Side-chain substitutions in a minibinder against archaeal ribonuclease P protein component 2

Target, ribonuclease P protein component 2 from Candidatus Bathyarchaeota archaeon: MSPRASGGYEMPVHRKRRRYLKFWIRGDDAFSVKEVADAIQRSVLTLYGVHWLSAIEPNLIEFDEDSQSGILRCNHSHLREMRASLAFITSIGESKAAIRVERVSGTIRSLKRGEETA

Starting minibinder, 83 residues: GLEPEEYTLEELEAMGYDVVQLKNPPKDPYYISPFGEEVELPLSEDNESVYVILPKIDEDDDDIEVTPAFIGYKKGNIVTVYR

Co-folded model of the target and the binder:
Amino acid sequence: MSPRASGGYEMPVHRKRRRYLKFWIRGDDAFSVKEVADAIQRSVLTLYGVHWLSAIEPNLIEFDEDSQSGILRCNHSHLREMRASLAFITSIGESKAAIRVERVSGTIRSLKRGEETA
Amino acid sequence: GLEPEEYTLEELEAMGYDVVQLKNPPKDPYYISPFGEEVELPLSEDNESVYVILPKIDEDDDDIEVTPAFIGYKKGNIVTVYR
């Protein structure tokens, strides 16, 4: 009879899980990465306040100024609030604009793989 | 314009939506829809709360296309939804 050593030490999983949103900007003007990041943060602050901004943790991972599209990361527990905040954006800088969320994934790799299948 | 439909929160959840309350909704909401249309939301003196209505996301599915969000105004048990 083998010893009753615990065959699996279970390491607590304390990593925050993230979600990634692929988006593009609808509008007549082109925006810089800073303008887009600022607009996203302002929407979260306006609609939910500073406590929720800390909880949602929006982070603009990529933004391609030529295609006006990018990848936004947030806390998976607050994906709904992140999506709601994006839906209420009506301007970036001083120009009318909207953000269109195209795809959501738990990894950046999955978002980019979806782009390869037309 | 907008053609509103009426639901309860329970009905919206049963239809497969997440209903997300805004803590500080704008007083005169005006937004560009996910389809790129400017939407003037009705002024409401009687609405108690504002919700964003989102297609539900399965956390175990990493490859989900997201459909557009909708806005709902709740008074009592009734949520009036604009598309």

The site combined a hydrophobic helical patch (target Leu47, Tyr48, Ala84 and Phe88), the helical arginines Arg80 and Arg83, and a largely extended stretch from Lys96 to Ser105. The binder's loop at 21–26 covered the patch, its Leu54 lay against the arginines, and its residues 64 and 66 made backbone hydrogen bonds with the target strand. All structures and outcomes here were computed from predicted interfaces, not measured. Each mutant was made from, and compared with, the incumbent, meaning the best design so far.

1. Binder leucine 54 to aspartate, with aspartate 63 to glutamate: predicted binding went down. Asp54 traded leucine's packing against target Arg80 and Arg83 for a salt bridge to Arg83, and binder Pro55 lost its backbone hydrogen bond to that arginine. Glu63 kept the salt bridge to target Arg103 and also reached Ser110 and Arg113. The added charge pairs may not have repaid the lost packing.

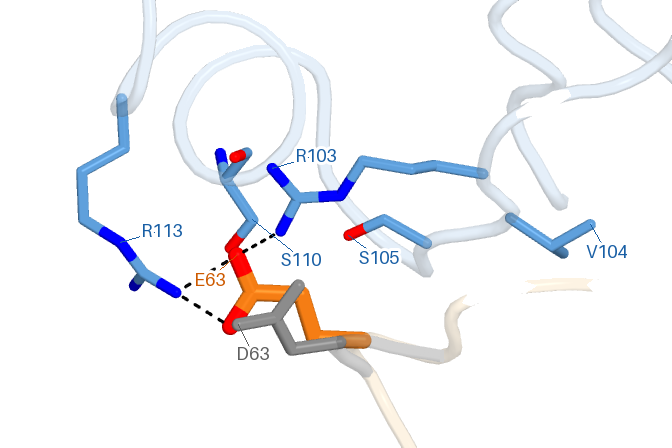
Aspartate 63 to glutamate, with the old side chain gray, the new one orange, and target Arg103, Val104, Ser105, Ser110 and Arg113 blue. The close-ups each come from a single predicted structure, whose polar contacts are dashed; the text goes by what most predictions agree on, which may be fewer bonds.

2. With binder isoleucine 64 changed to tyrosine, affinity was expected to stay put. Both residues held target Val104 backbone to backbone, an interaction that probably depended little on the side chain.

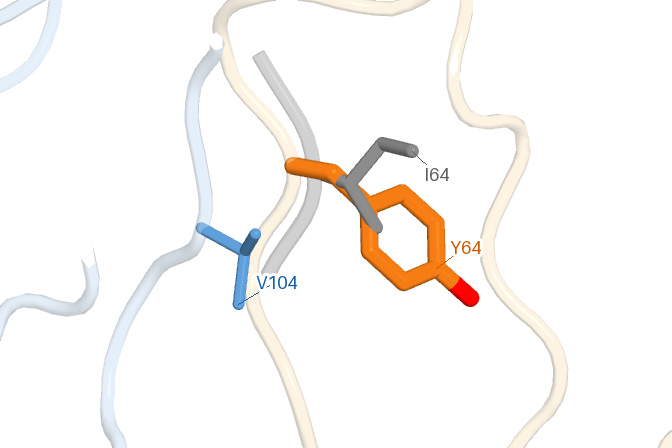
Isoleucine 64 to tyrosine, beside target Val104.

3. Swapped into the incumbent, tyrosine 30 to glycine did not alter modelled binding. This strand tyrosine had only grazed target Thr90 and Lys96, so its ring apparently contributed little. Elsewhere, binder Ser33 gained a backbone hydrogen bond to target Arg100, while binder Ile57 left target Leu79.

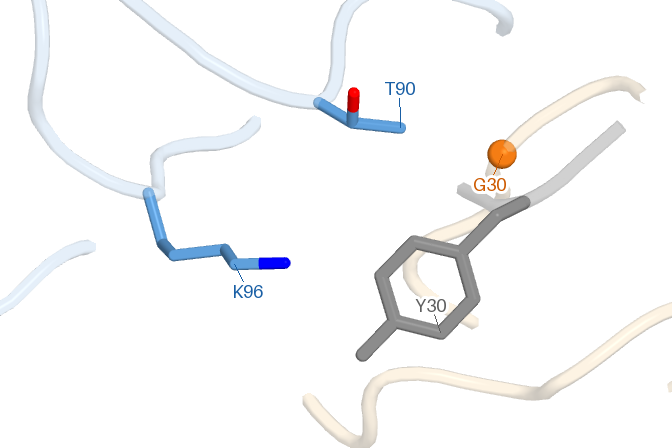
Tyrosine 30 to glycine, with target Thr90 and Lys96.

4. Binder tyrosine 30 to phenylalanine, with leucine 54 to lysine: predicted binding fell sharply. The binder could not be placed reliably, leaving no contacts to interpret. Since position 30 had tolerated glycine, the likelier cause was a positive lysine facing target Arg80 and Arg83, though it was not tested alone.

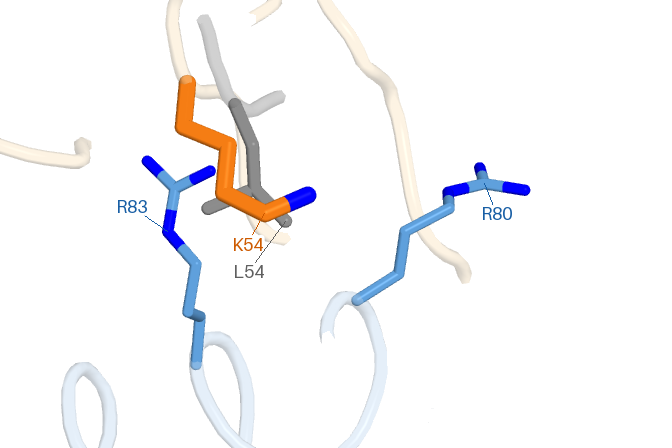
Leucine 54 to lysine, with target Arg80 and Arg83.

5. With binder leucine 22 changed to tryptophan, computed affinity stayed about level. The indole kept leucine's contacts with target Leu47 and Phe88 but not Tyr48, and its loop neighbours Gln21 and Lys23 lost their backbone hydrogen bonds to the target. A larger hydrophobic surface may have offset the disturbed loop.

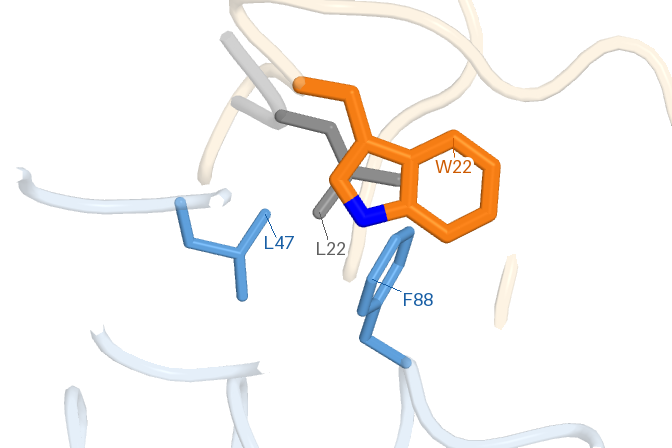
Leucine 22 to tryptophan near target Leu47 and Phe88, with the old binder overlaid on the new pose.

6. Introduced together into the incumbent, glutamate 65 to aspartate and valine 66 to glutamate left predicted binding much the same. Position 65 gave up its salt bridge to target Arg103, position 66 its hold on target residues 101–104, and Ile64 its backbone pairing. New contacts may have compensated: binder Val20, Phe35 and Ile64 met target Ala84, Arg26 and Glu102, respectively.

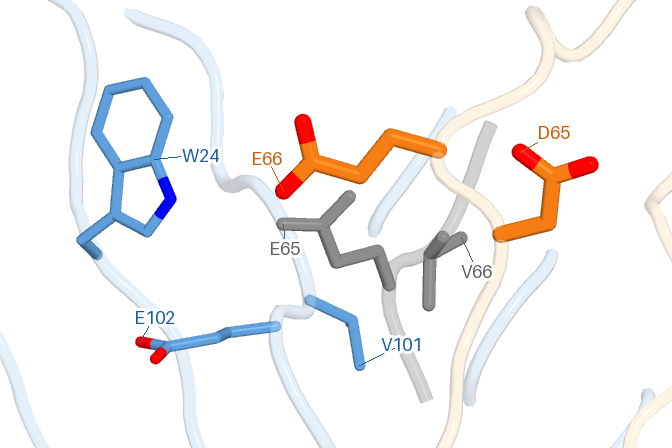
Valine 66 to glutamate and glutamate 65 to aspartate near target Trp24, Val101 and Glu102, with the old binder overlaid on the new pose.

7. Binder glutamine 21 to valine, with isoleucine 32 to valine: modelled binding weakened. Val21 lacked the loop's backbone hydrogen bond to target Tyr48. The shorter strand residue Val32 rested on target Thr90 instead of Lys96, Ala97 and Ala98. Either loss could have been responsible.

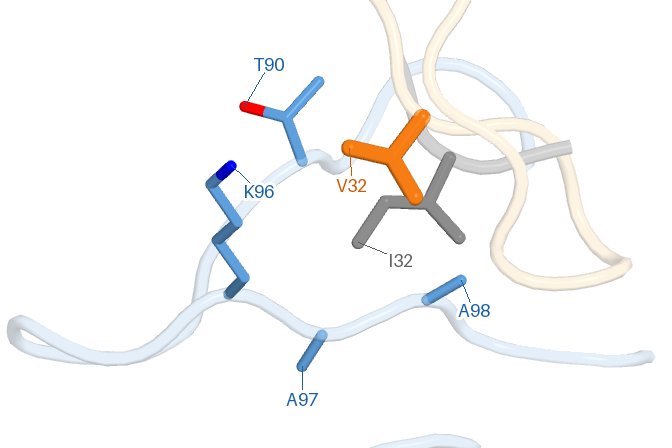
Isoleucine 32 to valine, with target Thr90, Lys96, Ala97 and Ala98.

8. With binder lysine 23 changed to serine and proline 34 to leucine, affinity was expected to decrease. Lysine's long chain had lain against target Tyr48 and Trp52, whereas serine only hydrogen-bonded to the Leu47 backbone. Binder residues 21, 22 and 24 also lost contacts. Position 34 merely brushed target Arg100 either way, which points tentatively to the serine.

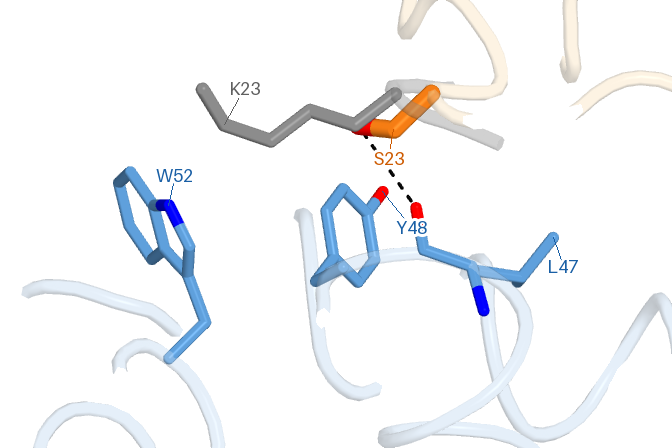
Lysine 23 to serine, with target Leu47, Tyr48 and Trp52.

9. Placed in the incumbent, isoleucine 57 to arginine and aspartate 62 to asparagine made no clear difference to computed binding. Arg57 lost the packing against target Leu79 and Arg83, and Asn62 the backbone hydrogen bond to target Ser105. These loop contacts seemed dispensable.

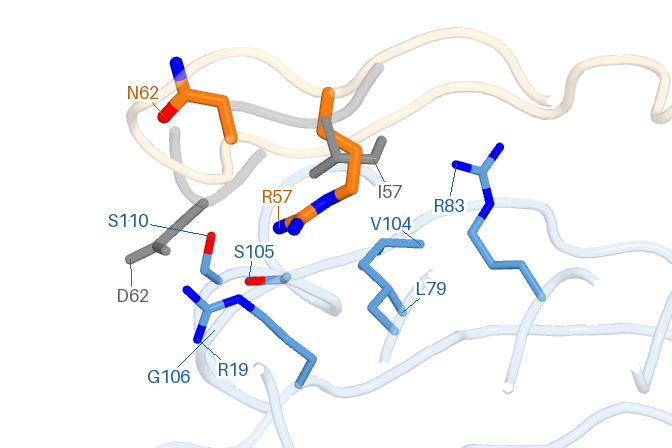
Isoleucine 57 to arginine and aspartate 62 to asparagine, with target residues including Leu79, Arg83, Val104 and Ser105.

10. Binder glutamate 38 to tyrosine, with leucine 54 to aspartate: predicted binding dropped steeply. No trustworthy bound arrangement emerged. The substitutions removed both the carboxylate paired with target Lys96 and the leucine lying against target Arg80 and Arg83. Asp54 had accompanied a smaller drop in mutant 1, so losing Glu38 may have added to the damage.

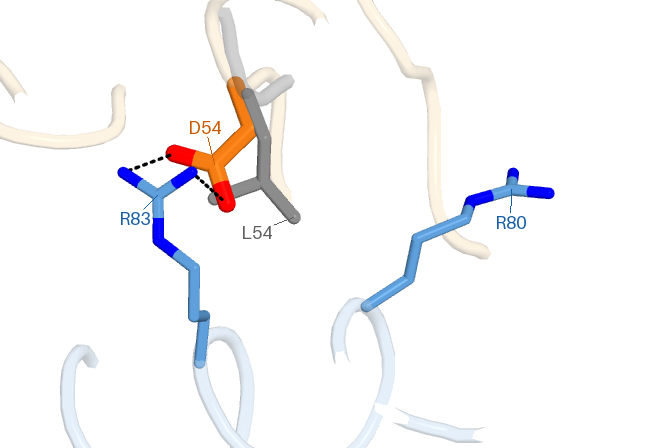
Leucine 54 to aspartate, with target Arg80 and Arg83.

11. With binder glutamine 21 changed to proline and serine 33 to asparagine, affinity was predicted to increase, and this mutant became the incumbent. Pro21 kept the backbone hydrogen bond to target Tyr48, and position 33 had no persistent contact before or after, so the contacts did not explain the gain. Proline may have stiffened the loop, but neither substitution was isolated.

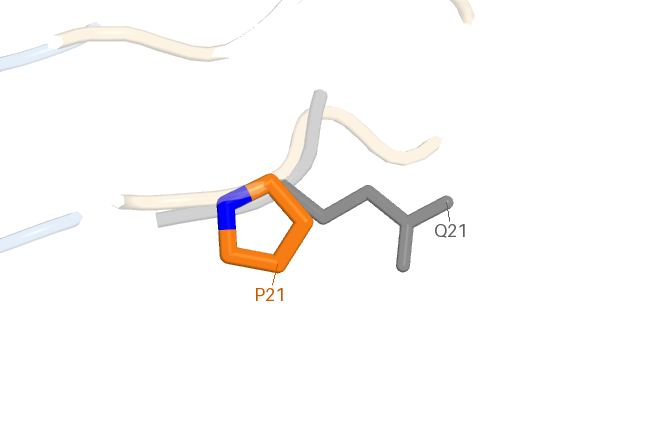
Glutamine 21 to proline, with no target residue near enough to draw.

12. Swapped into the incumbent, phenylalanine 35 to aspartate boosted modelled binding and was carried forward. The loop phenylalanine had hardly reached target Arg26, whereas Asp35 made a backbone hydrogen bond to it. An acidic residue plausibly suited that positive neighbourhood, although no salt bridge appeared. Binder Asn24 also gained a hydrogen bond to the backbone of target Thr46, while binder Asp62 lost one to target Gly106.

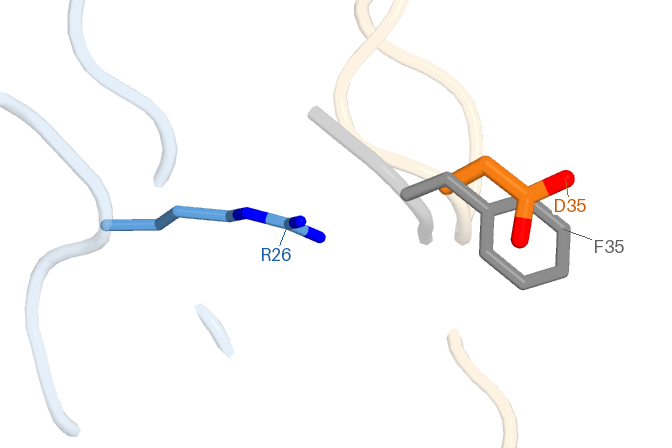
Phenylalanine 35 to aspartate, beside target Arg26.

13. Binder aspartate 18 to asparagine, with isoleucine 71 to alanine: predicted binding held steady. Asn18 still lay against target Arg80, without the salt bridge Asp18 made in this incumbent, and Ala71 still reached target Phe88. Binder Tyr31 also moved onto that ring, perhaps making up for the smaller side chain.

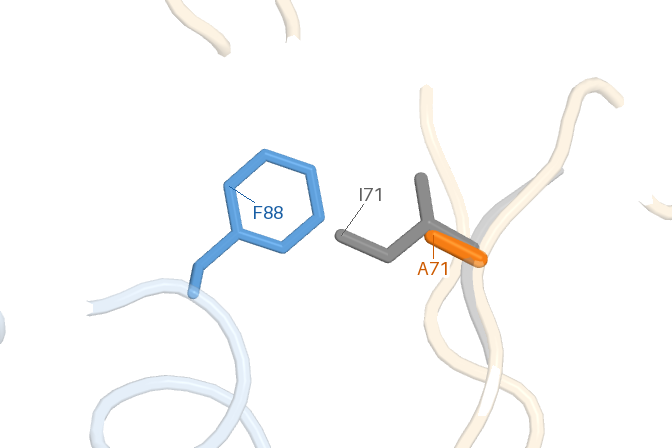
Isoleucine 71 to alanine, beside target Phe88.

14. With binder leucine 22 changed to isoleucine and aspartate 61 to glutamate, affinity was expected to remain about the same. Isoleucine preserved the hydrophobic contacts with target Leu47, Tyr48 and Phe88. Loop position 61 had only a glancing contact with target Val104 to lose.

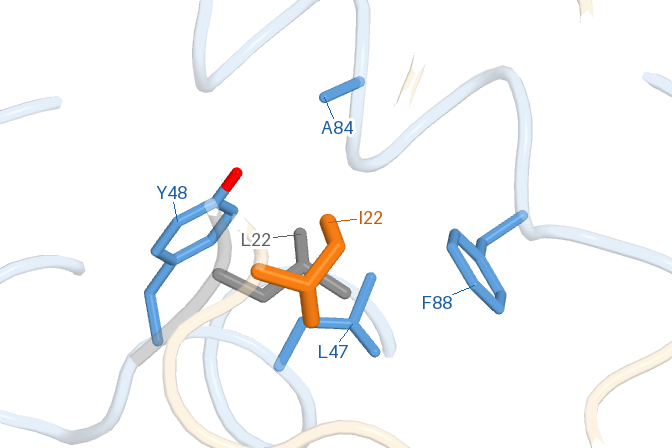
Leucine 22 to isoleucine, with target Leu47, Tyr48, Ala84 and Phe88.

15. Put into the incumbent, aspartate 63 to glutamine did not shift computed binding. In this background both side chains only skimmed target Arg103 and Val104, so removing the charge presumably cost little.

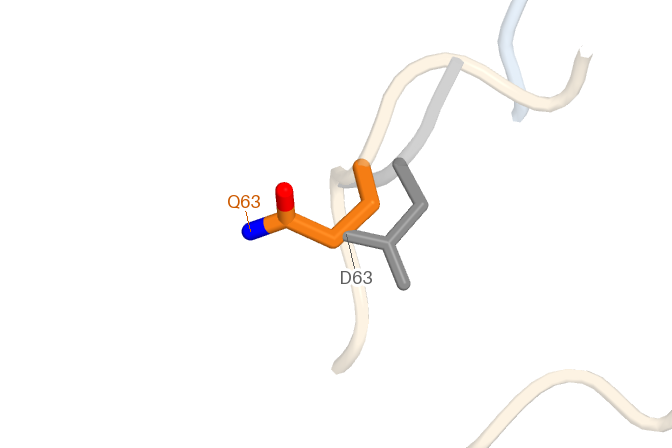
Aspartate 63 to glutamine, with no target residue near enough to draw.

16. Binder glycine 36 to glutamate, with leucine 54 to isoleucine: predicted binding declined. Ile54 retained the packing against target Arg80 and Arg83. Glu36 formed a salt bridge with target Arg26, but binder Pro34 and Asp35 lost their backbone hydrogen bonds to that residue. This may have been a poor trade, although isoleucine's branching could also have mattered.

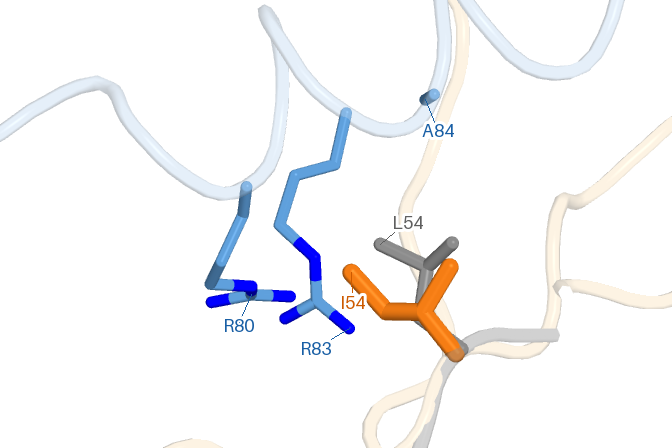
Leucine 54 to isoleucine, with target Arg80, Arg83 and Ala84.

17. With binder valine 50 changed to leucine and proline 55 to alanine, modelled affinity increased, giving a new incumbent. Ala55 kept the backbone hydrogen bond to target Arg83, and Leu50, on the same strand, touched target Phe88 less than valine had. The gains lay elsewhere: binder Pro26, Leu41 and Val66 settled against target Leu47, Phe88 and Arg103, respectively. The pair may have helped the binder seat more closely.

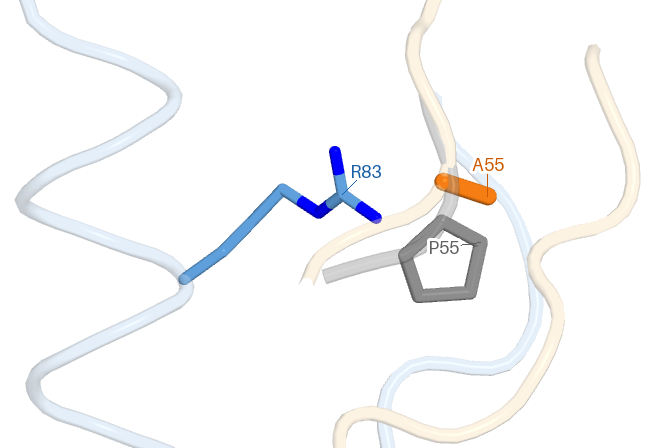
Proline 55 to alanine, beside target Arg83.

18. Swapped into the incumbent, glutamate 65 to asparagine and valine 66 to tryptophan impaired predicted binding. Position 65 stayed marginal, while Trp66 abandoned target residues 101–104 for Arg100. Binder Pro26 and Leu41 lost their new packing, and Asp63 a salt bridge to target Arg103. Mutant 6 had shed the valine's contacts without penalty, so wider displacement by the bulky indole may be the better explanation.

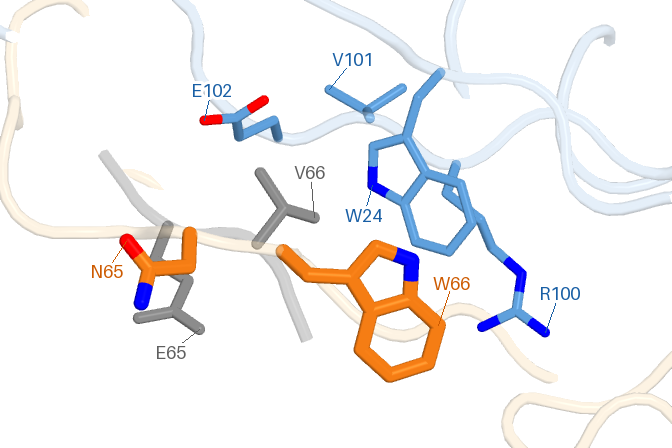
Valine 66 to tryptophan and glutamate 65 to asparagine near target Trp24, Arg100, Val101 and Glu102, with the old binder overlaid on the new pose.

19. Binder leucine 22 to tyrosine: computed binding went down. Tyrosine kept leucine's partners and added packing and a hydrogen bond at target Ala84. However, binder Leu41 and Val52 came off target Phe88, and binder Pro26 off target Leu47. Tryptophan had been tolerated in an earlier background, so the cause was probably how this ring displaced its neighbours rather than size alone.

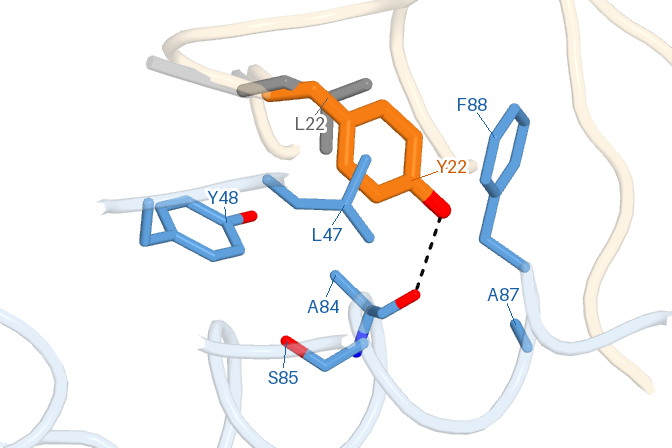
Leucine 22 to tyrosine, with target residues including Leu47, Tyr48, Ala84 and Phe88.

The best design was mutant 17, which was predicted to bind far better than the start. It carried glutamine 21 to proline, serine 33 to asparagine, phenylalanine 35 to aspartate, valine 50 to leucine and proline 55 to alanine.

Final sequence: GLEPEEYTLEELEAMGYDVVPLKNPPKDPYYINPDGEEVELPLSEDNESLYVILAKIDEDDDDIEVTPAFIGYKKGNIVTVYR

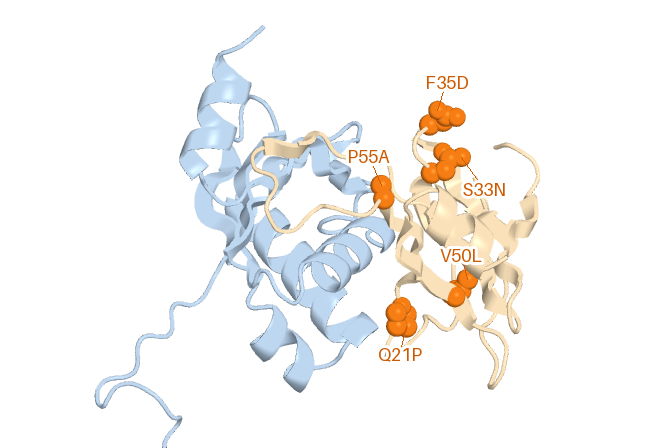
The final complex, with the target pale blue, the binder pale orange and the side chains that differ from the start as orange spheres.

Against this target, the predictions favored hydrophobic cover for the Leu47, Tyr48 and Phe88 patch. That meant leucine or isoleucine at binder position 22, supported by Pro26, Leu41 and Val52, and a long side chain at 23 reaching target Tyr48 and Trp52. They favored leucine at binder position 54 against target Arg80 and Arg83, although every replacement there came with a second substitution. Binder Ile32 and Glu38 appeared worth keeping beside target Lys96, and aspartate was preferred to phenylalanine at 35, near target Arg26. Pro21 with Asn33, and Leu50 with Ala55, were favored as pairs. Backbone hydrogen bonds supplied much of the remaining interface, and binder positions 30, 57 and 61–64 were comparatively forgiving.

The predictions argued against charge at binder position 54 and tyrosine at 22 and, less certainly, against serine at 23, glutamate at 36 and tryptophan at 66. An added salt bridge or hydrogen bond tended not to pay when the surrounding packing or backbone contacts were lost with it.